The target was the DeoR C terminal sensor domain-containing protein from Bacillota.

Target sequence: MKKEKTTDIAANLIKDGDTIYLDSGSTCSILFKKILGKKITIYTSNTDIFSVSGEILAEVIILGGKFNPMNSSLSGSLTENLLKNLYFNKSFLGANGIDEKLGVTTPTIEEANKKRLVEEHSDQVYLVCDSSKFHNLSNVKAFDLKDVAIVSDKTDDKISEKVSLIVK

Starting binder: MAKKYSPEEVKAGFEKFFQRAEEMAEEGKSPEEAKKLFEKARAKYAKNYAVGLELLESPDGDIFFYLLRVKRRN

Predicted complex (target, then binder):
């Protein structure tokens, strides 16, 4: 199971005391459930938090904005304004397409703007996506494949030449 | 009376809150009106959260920050 392996690896990168950003999307929602038992601070626009049951040790802070039912996400100018004043030591972002030349891509301008701001305000960015996203493109460029790490299920020679690719 | 809702019902309820809050902002409604709407949603799902949800405000009166602490009864 590509997403289970990917999210297990990503969860091991998160340590008590971290302040993180966590993206929306199916992979990040799986990761979300794995890290709520850690003593961390999570900033997120992912509304899947409201469907979680049980005890949560993490401090979760939802960044409001325009609701997008397609991916259970909050985005738009309000979300972007909030992000401009925030900094994260680690950020975990999804992607719809990753290409060594064309960078990280997503379907909408609002998602691209959000990801770009998070990337600019993070000490370390982890793209959490399975290998099906490699060499695929989506509609809008968020940022270049530079100074980020990728957590995935498989290696790739071209991507590994550009950035760290964590598969175990 | 306060009910305990399914996880999907709680999620849908808060997603409706965000939808309506965005509409209220577009209509020029005050942050206080959005706070009242949040309090209704929180009260509706009170049994789903032992500790509850807190709405955090920015210094500029922005109502879309909030701290989530959840301790659910077994």

All structures and outcomes below were computed, and none was confirmed by experiment.

The first candidate carried Y66F in the binder's second strand, where the tyrosine only grazed target I62. The modelled interaction was essentially unchanged, and the starting design remained the reference. The phenylalanine brushed target I61 and I62, which suggested that the hydroxyl had contributed little.

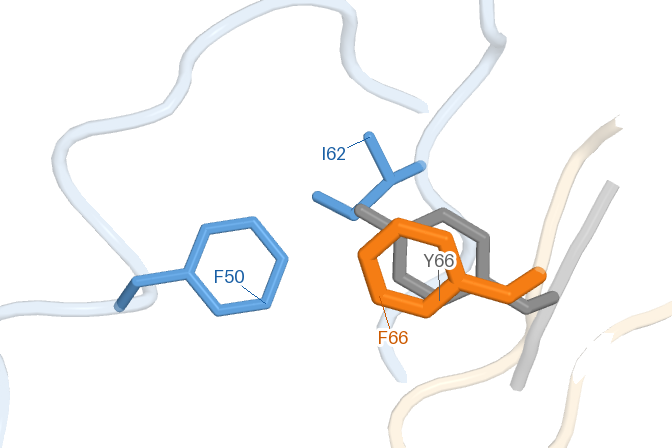
Y66F near target F50 and I62, with the old side chain in gray, the new one in orange and target residues in blue. The close-ups each come from a single predicted structure, whose polar contacts are dashed; the text counts only contacts that most of the models share.

K11E/K71A replaced two binder lysines. K11, in the first helix, lay against target D48, F50 and S51, forming a salt bridge with D48 and a hydrogen bond to S72, whereas K71 had no steady partner. The calculation strongly disfavored the pair, and no reliable binding arrangement emerged. Repulsion between the new glutamate and target D48 was the likely cause, although the substitutions were not tested separately.

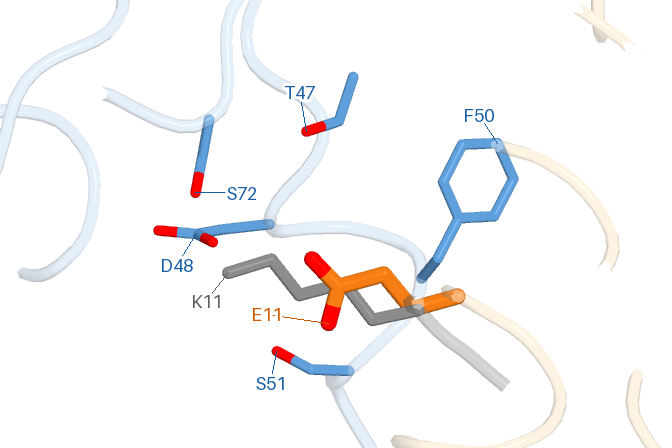
K11E with target T47, D48, F50, S51 and S72.

Next came E22Y/S58K/Y66F/L67M. In the binder, helix residue E22 rested on target K66, loop residue S58 had no stable contact, and strand residues Y66 and L67 met target I62 and I61, respectively. This candidate was a better predicted binder and became the reference. Y22 spread over target G65, K66 and L78, while K58 stayed free, F66 skimmed target I62, L63 and G64, and M67 kept the contact with I61. The broad ring at position 22 offered a plausible explanation, but the gain belonged to the set.

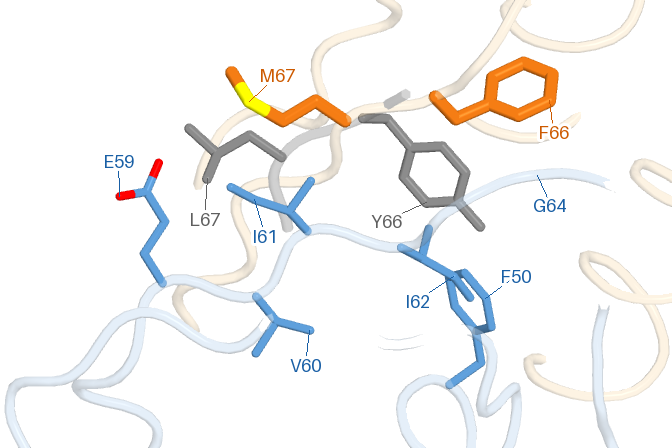
L67M and Y66F with target F50, E59, V60, I61, I62 and G64.

In E15I/F65Y, the original helix glutamate hydrogen-bonded to target T47 and lay against T47 and F67, and the strand phenylalanine touched target L82. Predicted binding hardly moved, so the reference stood. I15 retained only target F67, while Y65 contacted target L78, N81 and L82 and hydrogen-bonded to N81. A polar contact gained on the strand may have offset the one lost on the helix.

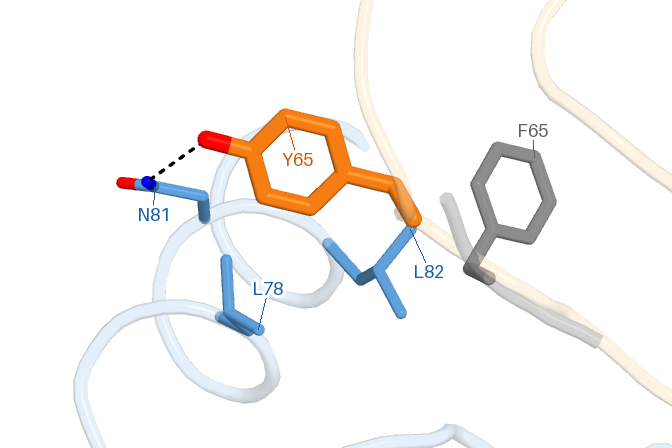
F65Y with target L78, N81 and L82.

V10S/F65Y again replaced the phenylalanine beside target L82, this time with a change to a helix valine that grazed target F50. The modelled interaction got stronger, and both substitutions entered the reference. S10 remained marginal, and Y65 again added target L78 and the hydrogen bond to N81. Binder F18, F66 and R69 gained contacts with target T47, G64 and I61, respectively, while binder R72 left target I56. The tyrosine may have paid off because binder E15 was intact, though a contribution from the serine could not be excluded.

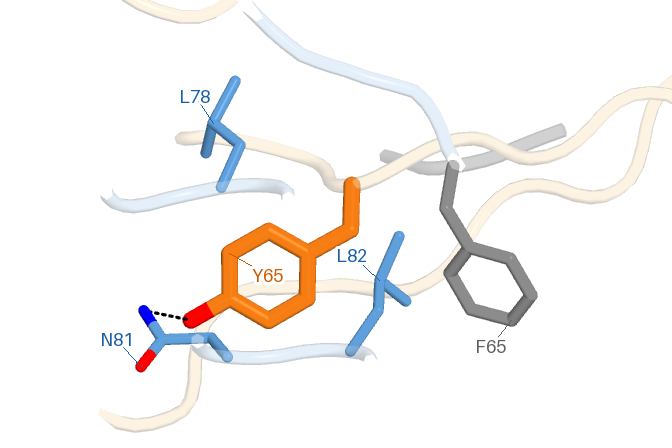
F65Y beside target L78, N81 and L82.

P7T/K11R/I63W/K71R altered the proline resting on target S51, the lysine bonded to target D48 and S72, a loop isoleucine near target L78 and a strand lysine near target A58 and E59. It underperformed badly in silico. R11 still touched target F50 and S51 but made neither polar bond, and binder E15 lost target T47. T7 kept target S51, W63 brushed target N81, and R71 formed a salt bridge with target E59. Retaining a positive charge at position 11 was apparently not enough, perhaps because the larger arginine fitted poorly, but the other substitutions could share the blame.

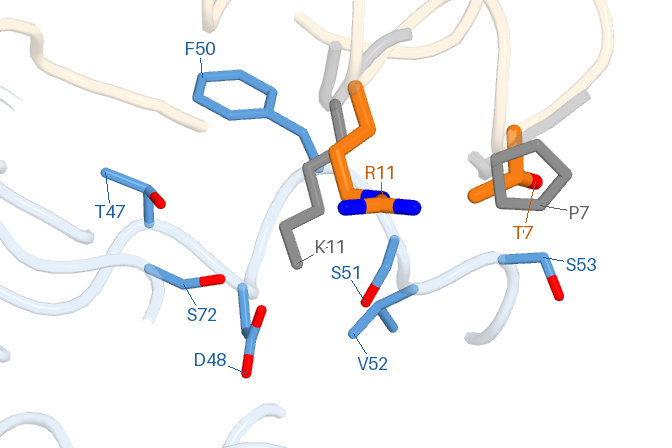
K11R and P7T with target T47, D48, F50, S51, V52, S53 and S72.

Y22D/E26K/F66Y/M67L followed. On the helix, Y22 covered target G65, K66 and L78, and E26 grazed L78; on the strand, F66 paired with the backbone of target G64, and M67 by now spanned target I61, L63 and L82. The set was predicted to diminish binding greatly. D22 lost target L78, L67 reached only target I61, and binder Y65 lost its bond to target N81. Y66 kept the backbone pairing and met target L78, while K26 skimmed target S77. Thinner coverage of the target's hydrophobic side chains probably contributed.

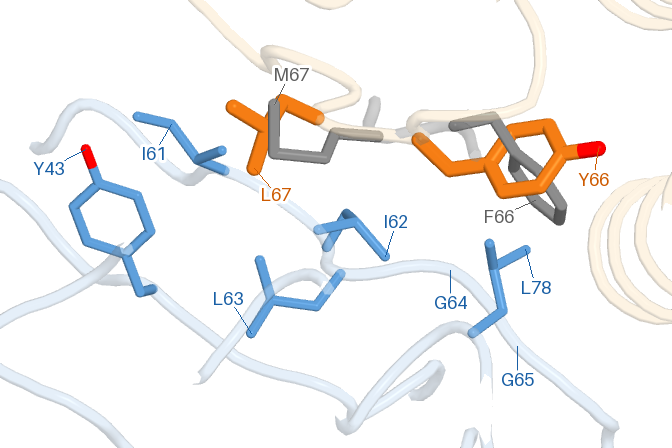
F66Y and M67L with target Y43, I61, I62, L63, G64, G65 and L78.

The single substitution Q19L changed a helix glutamine in light contact with target F67. The result was a far poorer predicted binder. The leucine settled against F67 and binder I63 gained target L78, but binder V70 lost target I62. These contacts did not readily explain so large a loss.

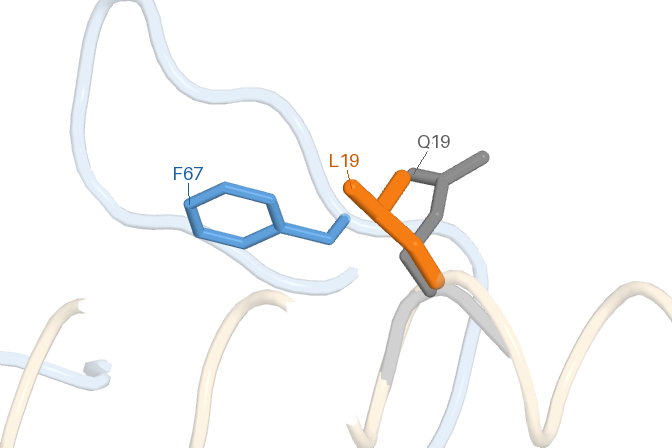
Q19L beside target F67.

Y22H/Y49F/E54D/E57P exchanged the tyrosine over target G65, K66 and L78, a loop tyrosine against target F50 and I56, and two glutamates without steady target contacts. The calculation rated it about level with the reference, which was kept. H22 preserved the tyrosine's partners, F49 held target F50 but not I56, and D54 and P57 stayed off the interface. Binder R69 also lost its packing against target E59. Other aromatic rings thus seemed tolerable at positions 22 and 49.

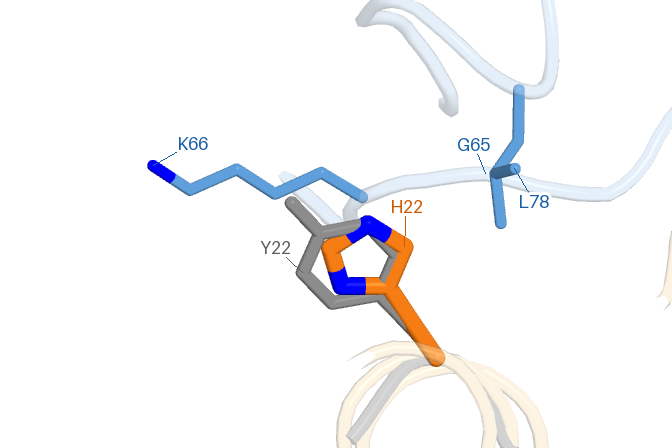
Y22H with target G65, K66 and L78.

Both substitutions in F18L/E26F lay on the first helix, where F18 sat among target T47, F50, I62 and L74 and E26 just reached target L78. The modelled interaction got much weaker. L18 retained only target T47 and L74, while F26 leaned on L78. Leucine was probably too small to fill the ring's place, and the added peripheral contact did not compensate.

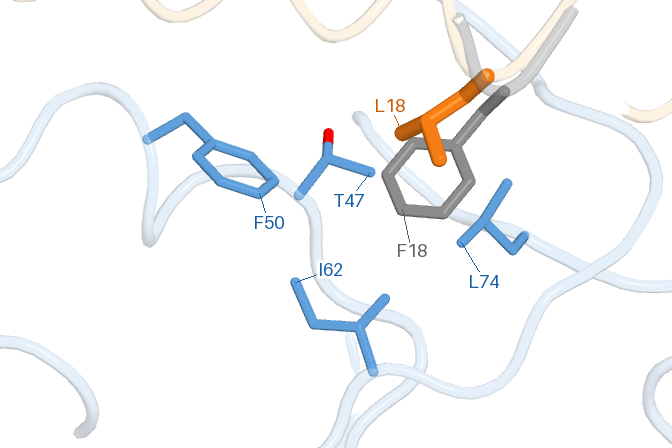
F18L among target T47, F50, I62 and L74.

F18L/A25Y/E26V/M67F removed the same ring, changed two helix residues at the fringe of target L78, and replaced the methionine across target I61, L63 and L82. This candidate underperformed the reference in silico. L18 now touched only target F50 and L74. Y25 rested on target L78, V26 had no steady partner, and binder F67 kept the methionine's contacts, although binder R69 and V70 lost target I61 and F50, respectively. The recurring shortfall implicated leucine at position 18, without isolating it.

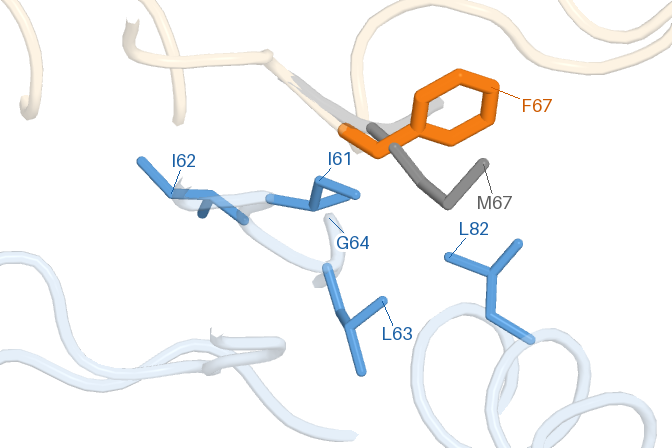
M67F with target I61, I62, L63, G64 and L82.

Y22E restored the starting glutamate in place of the ring that covered target G65, K66 and L78. The reversion was heavily disfavored by the calculation. E22 touched target K66 and hydrogen-bonded to its backbone, but gave up G65 and L78. With this position isolated, broad packing appeared to be worth more than a hydrogen bond or a negative charge beside the target lysine.

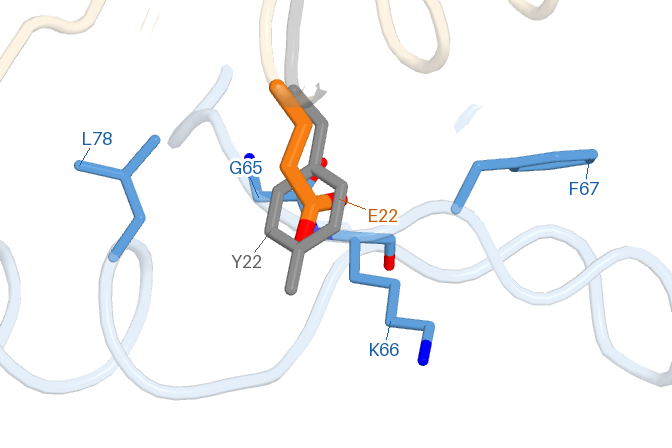
Y22E with target G65, K66, F67 and L78.

A25S added a hydroxyl to a helix alanine that only just met target L78. It was predicted to boost binding and was carried into the reference. The serine made the same slight contact, so the contacts left the gain unexplained.

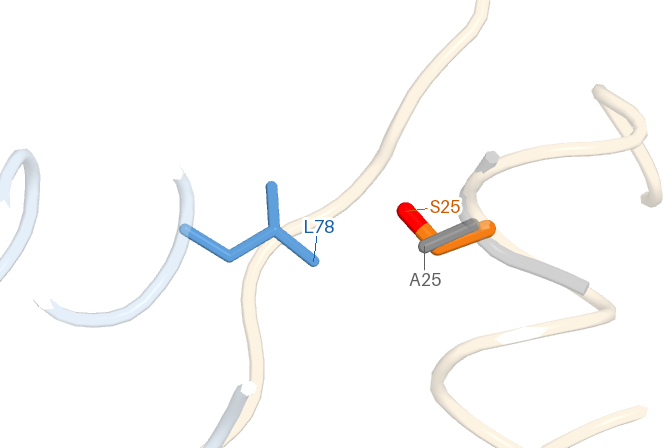
A25S beside target L78.

Y49V shortened the loop tyrosine, which in this reference lay against target F50 and I56 and hydrogen-bonded to the F50 backbone. Predicted binding fell sharply. The valine merely brushed target F50 and V52, and binder F18 and V70 lost target T47 and F50, respectively. New contacts from binder K11 and Q19 did not make up the difference. Given the earlier tolerance of phenylalanine, the ring's reach probably mattered more than its hydroxyl.

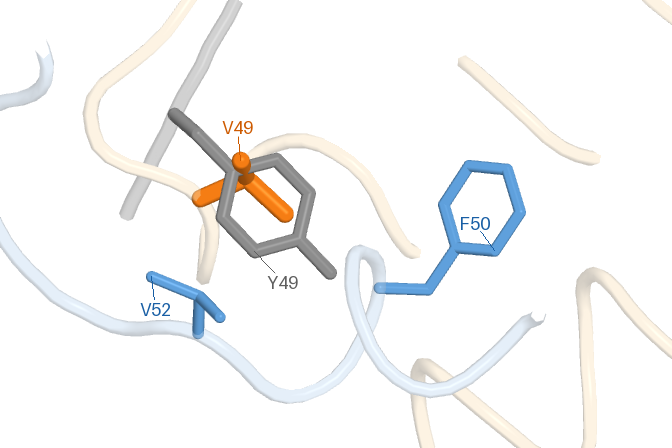
Y49V with target F50 and V52, the old binder laid onto the new pose.

A50I enlarged an alanine in the binder's first strand that had no steady target contact. The calculation disfavored it by a wide margin. The isoleucine also stayed off the target, while binder F18 lost target G64 and binder R72 gained target I56. The extra bulk may have disturbed the binder's own packing, but the interface offered no clear explanation.

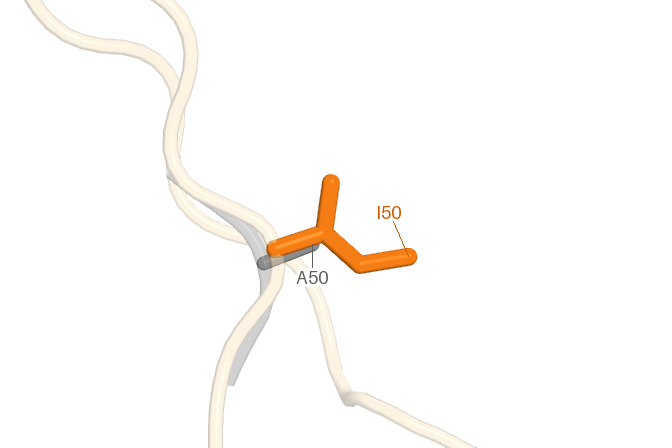
A50I, with no target residue close enough to be drawn.

V51L changed the neighboring strand residue, likewise without a stable target partner. The modelled interaction got weaker. The leucine reached target I56 and binder Q19 bonded to the backbone of target F67, but binder F18, F66 and R69 lost packing against target T47, G64 and I61, respectively. The longer side chain may have nudged the binder away from a better fit.

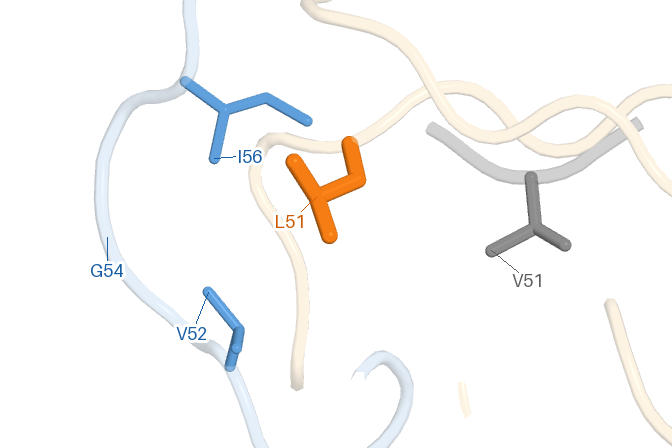
V51L with target V52, G54 and I56, the old binder laid onto the new pose.

The best design overall carried V10S/E22Y/A25S/S58K/F65Y/Y66F/L67M. It far outperformed the starting design in silico, and its interface was predicted with confidence.

Final binder: MAKKYSPEESKAGFEKFFQRAYEMSEEGKSPEEAKKLFEKARAKYAKNYAVGLELLEKPDGDIFYFMLRVKRRN

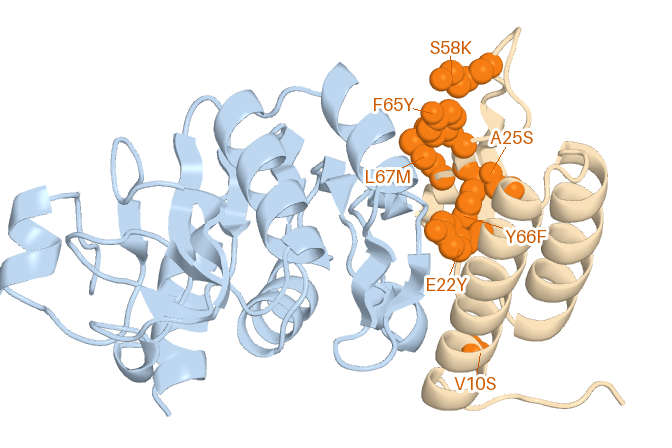
The final complex, with the target in pale blue, the binder in pale orange and side chains that differ from the start as orange spheres.

The predictions favored a binder that met this target with a helix and a strand. On the helix, they favored lysine at position 11 for target D48 and S72, phenylalanine at 18 for the patch around target F50, I62 and L74, and an aromatic ring at 22 reaching target L78. Binder F14 against target F50, E15 bonded to target T47 and a small serine at 25 accompanied them, as did a loop aromatic at 49 over target F50.

On the strand, binder F66, L68 and V70 formed backbone hydrogen bonds with target G64, I62 and V60, respectively. The favored design supported this pairing with tyrosine at 65 for target N81, a long hydrophobic side chain at 67 for target I61, L63 and L82, and arginines at 69 and 72 for target E59 and E55.

The calculation disfavored candidates that replaced binder K11, put an acid at 22, traded the rings at 18 or 49 for smaller aliphatic groups, placed leucine at 19, or added bulk at 50 or 51. Added hydrophobic contact at the margins generally failed to improve predicted binding when central contacts were lost.